# A nanobody against a DUF2249 domain, one substitution at a time

The site on this DUF2249 domain-containing protein from Pseudomonadota poses a problem of mixed chemistry. Its helices and loops place leucines, prolines and a methionine beside charged side chains and polar backbone, so a binder has to cover greasy surface without stranding polar groups away from water. All structures and binding outcomes described here were computed, and none was checked by experiment.

Target sequence: MKLRRILDVSQLEPCEPLERVLATLPTLQPGEYLQVLHRMEPHLLYPILTRTGYAWKTKSGQTTLIEIYIWRSDDHQAQLAVQTDAA

Starting nanobody: QVQLVESGGGLVQPGGSLRLSCAASGFTLSNDHMTWVRQAPGKGPEWIAVILISGSTFRTDSTKGRFTISRDNAKNTLYLQMTSLKPEDTALYYCAKTDDFNPEGEYRGPGTQVTVSS

In silico complex, binder last:
Amino acid sequence: MKLRRILDVSQLEPCEPLERVLATLPTLQPGEYLQVLHRMEPHLLYPILTRTGYAWKTKSGQTTLIEIYIWRSDDHQAQLAVQTDAA
Amino acid sequence: QVQLVESGGGLVQPGGSLRLSCAASGFTLSNDHMTWVRQAPGKGPEWIAVILISGSTFRTDSTKGRFTISRDNAKNTLYLQMTSLKPEDTALYYCAKTDDFNPEGEYRGPGTQVTVSS
């Protein structure tokens, strides 16, 4: 639970969501994952995540249309937390 | 009216270098994410690189670091510096202003042809 950080970008102006997500990701601590609440699927984000060492899981959201769970690819604790929380 | 005009393409030998330019008008280039995309004959578009509003850049692994995106805000111009060119780099290269949702961009220019051949 306390390993989850939530970032709601669903109401931000165009181009702001990508900047905010990418600025937040380097601040993740070991074992943390980021839950991004988004209004649409951000296809430009995905190749950037791959390039910069992050894994993700996108699903339909309860609060917004899209939820994206992002964690460092080599962070096994965060990966396990996402498997539990985003199931 | 938003316009993007690419230039700098041409015929080049393998191992050569080119710098592509994308002159923007009708908007301030630094207020949008800007991308380079290429499309080889008979293939789908391939995202190459993006420069964000912040100036941060990201690029595809497929070019193995040989291509660098940059911009000159005073000239309202986007660049793609290409080095160590290979025949598989042959494609139409175009720039696009984009949002978070479409790596190929919302507005694009007509493109500039790069042909790498002996």

Residues are numbered sequentially along each chain, without an antibody numbering scheme. Each mutant was made from the running best, initially the starting nanobody, and compared with it.

## CDR2 and the target's helices

F58N replaced a CDR2 phenylalanine that lay against the target's Leu22, Ile48 and Thr52. The mutant was predicted to bind more weakly and was set aside. It could not be placed reliably, but a small polar amide was probably a poor substitute for a ring on this largely nonpolar patch.

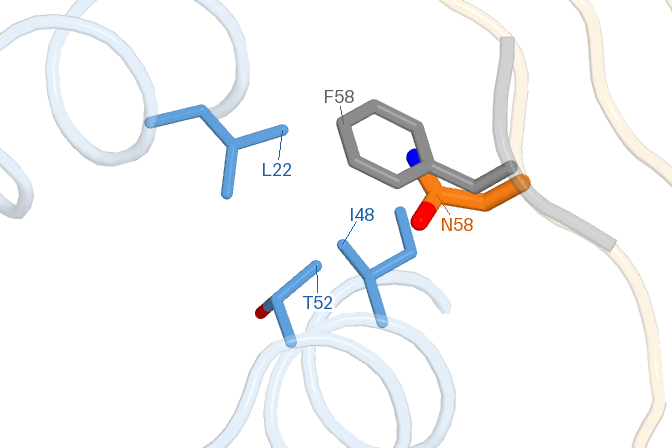
F58N is shown with the old side chain in gray, the new one in orange, and target residues Leu22, Ile48 and Thr52 in blue. In every panel, a dashed line is a polar contact in that particular model; the text follows the consensus of the predictions, so the two can differ.

## CDR1 and CDR3 around the target's Cys15 and Leu18

In CDR1, H33V removed a histidine that hydrogen-bonded to the backbone of target Cys15 and touched Cys15, Leu18 and Glu19. The modelled interface deteriorated, leaving no dependable geometry to inspect. Valine presumably could not cover the surface that the flat imidazole had reached.

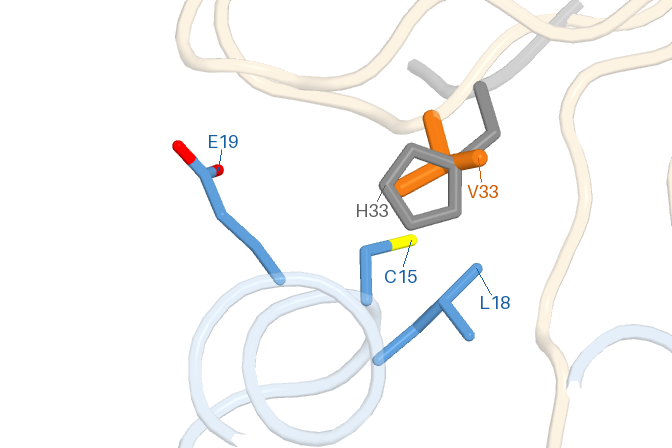
H33V is shown beside target Cys15, Leu18 and Glu19.

The CDR3 substitution D100F changed an aspartate that touched target Cys15, Pro17 and Leu18. Its side chain hydrogen-bonded to the backbone of Leu18, and its main chain to that of target Leu44. The substitution was predicted to be damaging. No convincing complex emerged, though a likely cause was that phenylalanine adds bulk and cannot replace the carboxylate as a hydrogen-bond acceptor.

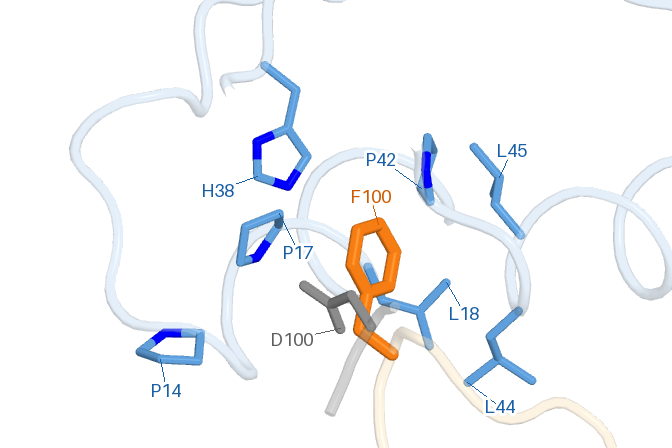
D100F is shown among target residues including Pro17, Leu18, His38 and Leu44.

H33F exchanged the binder's His33, with its contacts to target Cys15, Leu18 and Glu19, for phenylalanine. This was expected to enhance affinity, and the mutant became the running best. Phe33 gave up the hydrogen bond but kept those neighbors and also reached target Leu44. Elsewhere, binder Val50 gained contact with Leu44, while framework Trp47 lost touch with target Pro47. A slightly larger, less polar ring seemed to suit the space between the leucines.

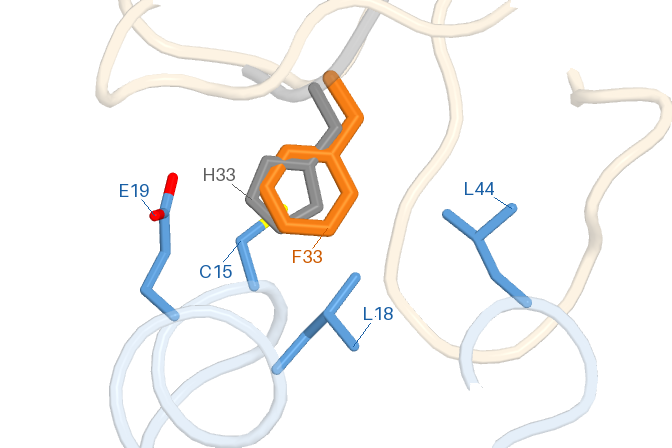
H33F is shown with target Cys15, Leu18, Glu19 and Leu44.

D100T altered the binder's Asp100, which now hydrogen-bonded through its side chain to the backbone of target Cys15 and Leu18, and through its main chain to His43 and Leu44. Predicted binding was much weaker. The mutant's placement was uncertain, but threonine may have been too short to reproduce the carboxylate's bonds.

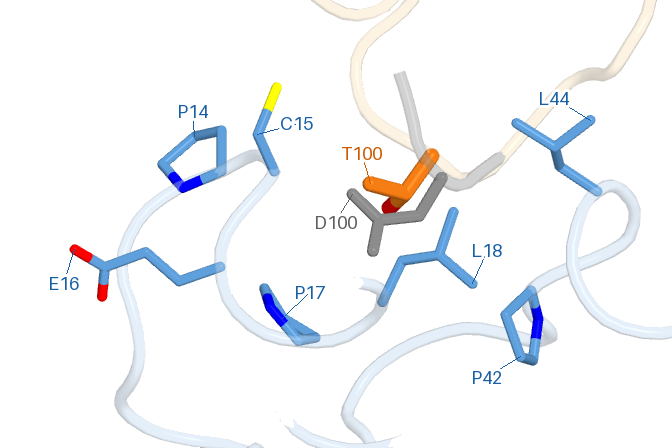
D100T is shown near target residues including Cys15, Pro17, Leu18 and Leu44.

With F33R, arginine took the place of the ring lying against target Cys15, Leu18, Glu19 and Leu44. The modelled interface deteriorated sharply, and no new contacts could be trusted. Although Glu19 offered a possible partner, putting a long, charged side chain among leucines probably cost more than it could return.

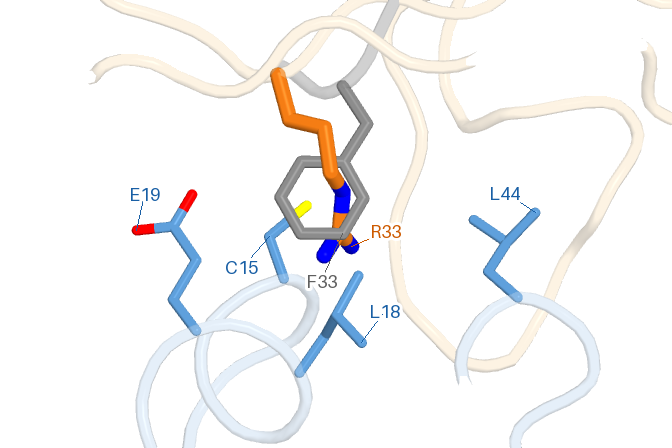
F33R is shown against target Cys15, Leu18, Glu19 and Leu44.

## The loops along the target's Cys15 to Glu19 stretch

I53V shortened a CDR2 isoleucine that touched target Cys15 and made a backbone hydrogen bond to Glu19. It was predicted to be tolerated, with essentially no change, and the running best kept isoleucine. Valine retained the hydrogen bond and lost the Cys15 contact, while binder Trp47 regained target Pro47. The backbone may have mattered more here than the extra methyl group.

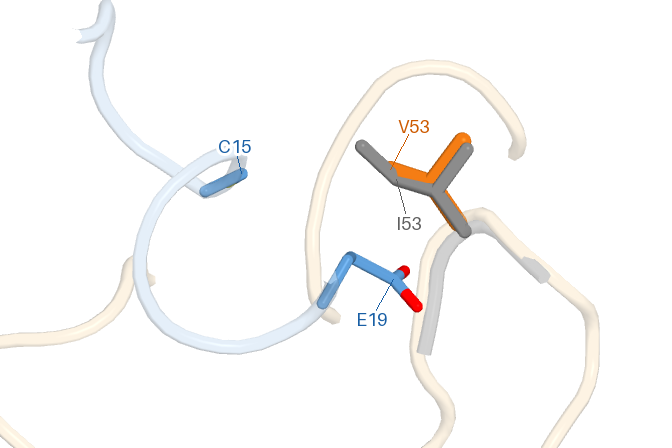
I53V is shown next to target Cys15 and Glu19.

D100F was then made in the Phe33 background, removing the carboxylate that bonded to the backbone of target Cys15 and Leu18. It was expected to reduce affinity greatly, and it gave no reliable arrangement. Together with the threonine result, this suggested that the position needed aspartate's particular reach and hydrogen bonding.

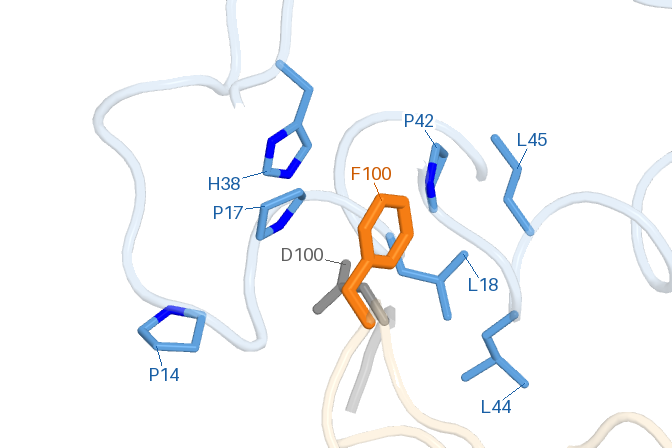
D100F is shown with target residues including Pro14, Pro17, Leu18 and Leu44.

F33W enlarged the binder ring that met target Cys15, Leu18, Glu19 and Leu44. The mutant was predicted to bind far more weakly. Its position on the target remained unresolved, but the indole was plausibly too large for a space that accepted histidine and phenylalanine.

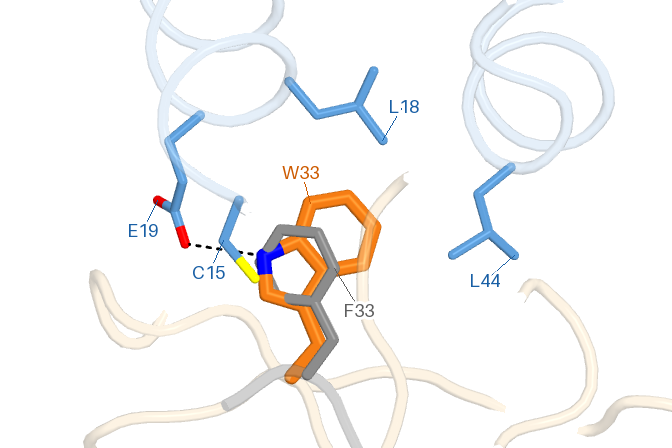
F33W is shown alongside target Cys15, Leu18, Glu19 and Leu44.

## CDR3 and the target's loops

F101Y added a hydroxyl to a CDR3 ring that rested on target His38 and Met40. The modelled interface improved greatly, and the substitution joined Phe33 in the running best. Tyr101 kept both contacts and extended to target Pro42. No hydrogen bond appeared for the hydroxyl, so fuller coverage of this partly polar loop was a plausible, perhaps incomplete, explanation.

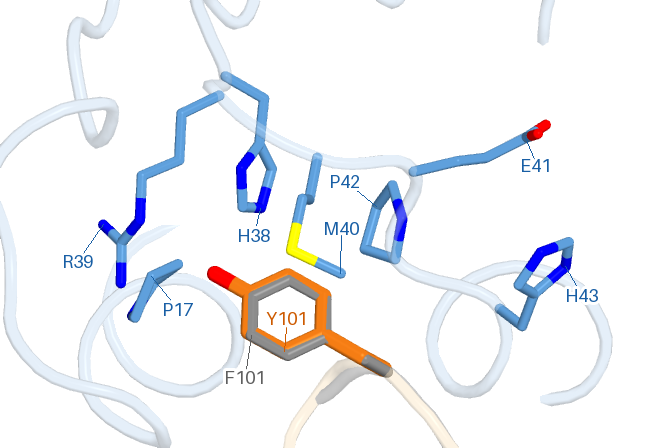
F101Y is shown with target residues including His38, Met40 and Pro42.

Further along CDR3, E104L replaced a glutamate that had no persistent contact with the target. The substitution was predicted to be advantageous and was carried forward. Leu104 made no lasting contact either, so the contacts did not explain the gain.

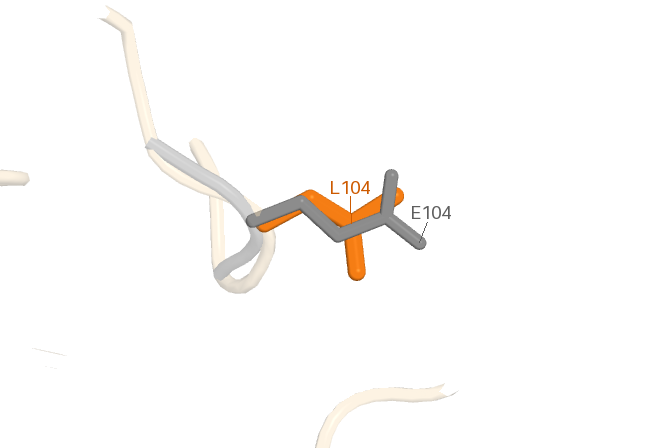
E104L is shown with no target residue close enough to be drawn.

D99G removed a CDR3 side chain that only grazed target Pro14, Cys15 and Leu44. This was predicted to be severely damaging. Glycine still brushed Cys15 and Leu44, and binder Tyr101 gained a main-chain hydrogen bond with target His43. However, the neighboring binder Asp100 lost its hydrogen bond to Cys15 and its packing against Cys15 and Pro17. Asp99 may therefore have shaped the loop that presented Asp100, a job that flexible glycine would do poorly.

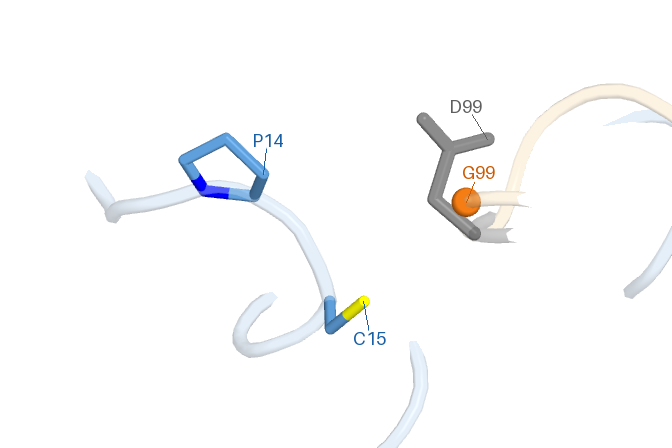
D99G is shown near target Pro14 and Cys15.

## CDR1 and CDR2 over the target's Leu18

F33G stripped away the binder side chain that covered target Cys15, Leu18, Glu19 and Leu44. A large reduction in affinity was expected. There was no trustworthy bound model, but losing the ring would probably have left a gap over the leucines.

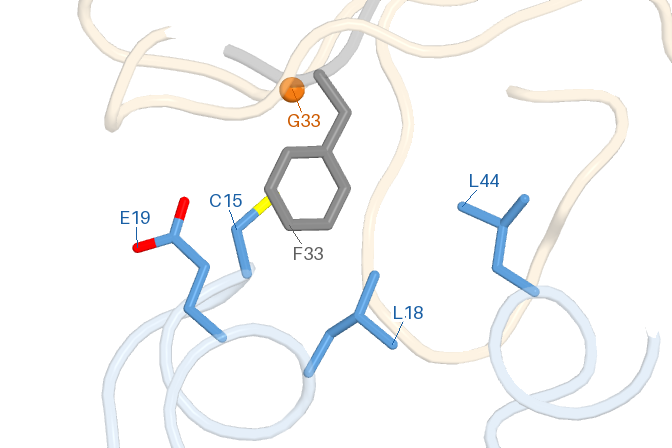
F33G is shown facing target Cys15, Leu18, Glu19 and Leu44.

In CDR2, L52K put lysine where leucine had leaned on target Leu18 and Glu19. The modelled interface deteriorated badly, and the mutant could not be positioned with confidence. Any attraction to Glu19 was presumably outweighed by bringing a charge onto nonpolar surface.

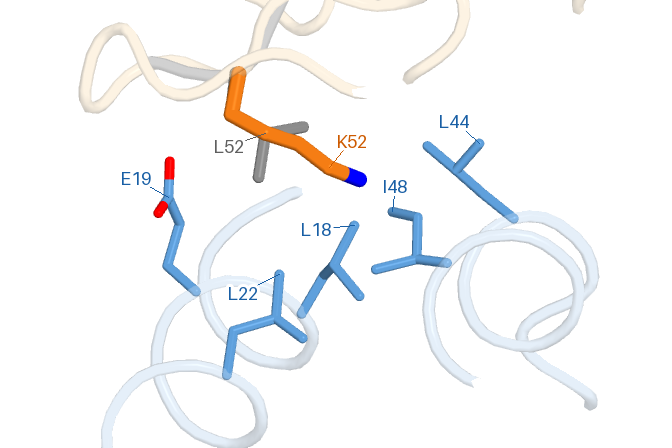
L52K is laid onto the earlier design's pose, with target Leu18, Glu19, Leu22, Leu44 and Ile48.

F33I swapped the ring contacting target Cys15, Leu18, Glu19 and Leu44 for a branched aliphatic side chain. Much weaker binding was predicted, and Phe33 stayed. The new contacts were uncertain, but the result echoed valine and implied that hydrophobicity alone was insufficient. Across the variants at this position, a flat ring of moderate size appeared to fit best.

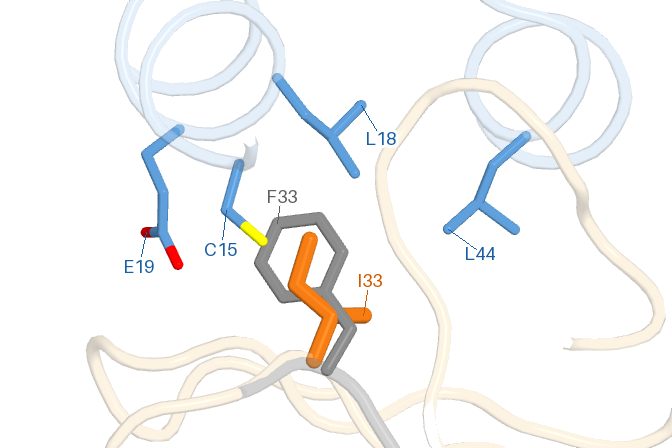
F33I is shown amid target Cys15, Leu18, Glu19 and Leu44.

## CDR3 beside the target's Met40

Y101F took the hydroxyl off the binder tyrosine that touched target His38, Met40 and Pro42. The reversal was expected to reduce affinity, so tyrosine was retained. Phenylalanine kept His38 and Met40 but lost Pro42, supporting the idea that tyrosine's extra reach was useful.

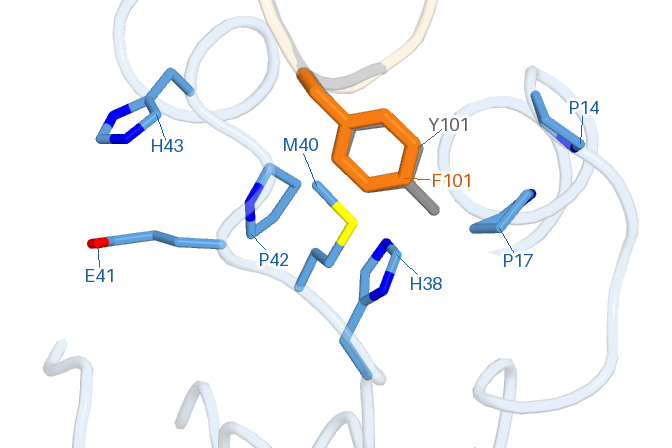
Y101F is shown beside target residues including His38, Met40 and Pro42.

## The whole interface

The best design overall carried H33F, F101Y and E104L. It was predicted to bind far more tightly than the starting nanobody, although confidence in its modelled interface was only moderate.

Final sequence: QVQLVESGGGLVQPGGSLRLSCAASGFTLSNDFMTWVRQAPGKGPEWIAVILISGSTFRTDSTKGRFTISRDNAKNTLYLQMTSLKPEDTALYYCAKTDDYNPLGEYRGPGTQVTVSS

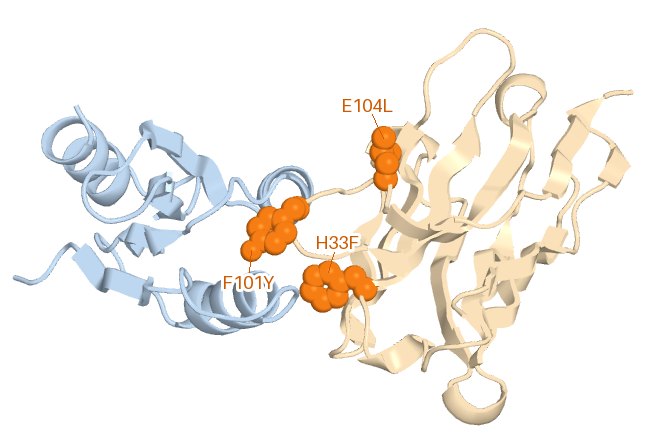
The final complex is shown with the target in pale blue, the binder in pale orange, and the side chains changed by H33F, F101Y and E104L as orange spheres.

The predictions favored a binder that covered the target's helices with well-fitted nonpolar side chains: Phe33 against target Leu18 and Leu44, Leu52 against Leu18, and Phe58 against Leu22 and Ile48. In CDR3, they favored Asp100 to hydrogen-bond with the target's backbone, Asp99 as its likely support, and Tyr101 across target His38, Met40 and Pro42. Leucine was preferred to glutamate at binder position 104 for unclear reasons, and position 53 accepted either isoleucine or valine. The model also paired binder Ser54 with target Glu19 and binder Asp61 with target Arg51, though neither pairing was tested by substitution.

The predictions argued against positive charge at binder positions 33 and 52, a small polar residue at 58, glycine at 99, and giving up the carboxylate at 100. At position 33 they favored a single nonpolar ring over a larger ring system, a branched chain or no side chain at all.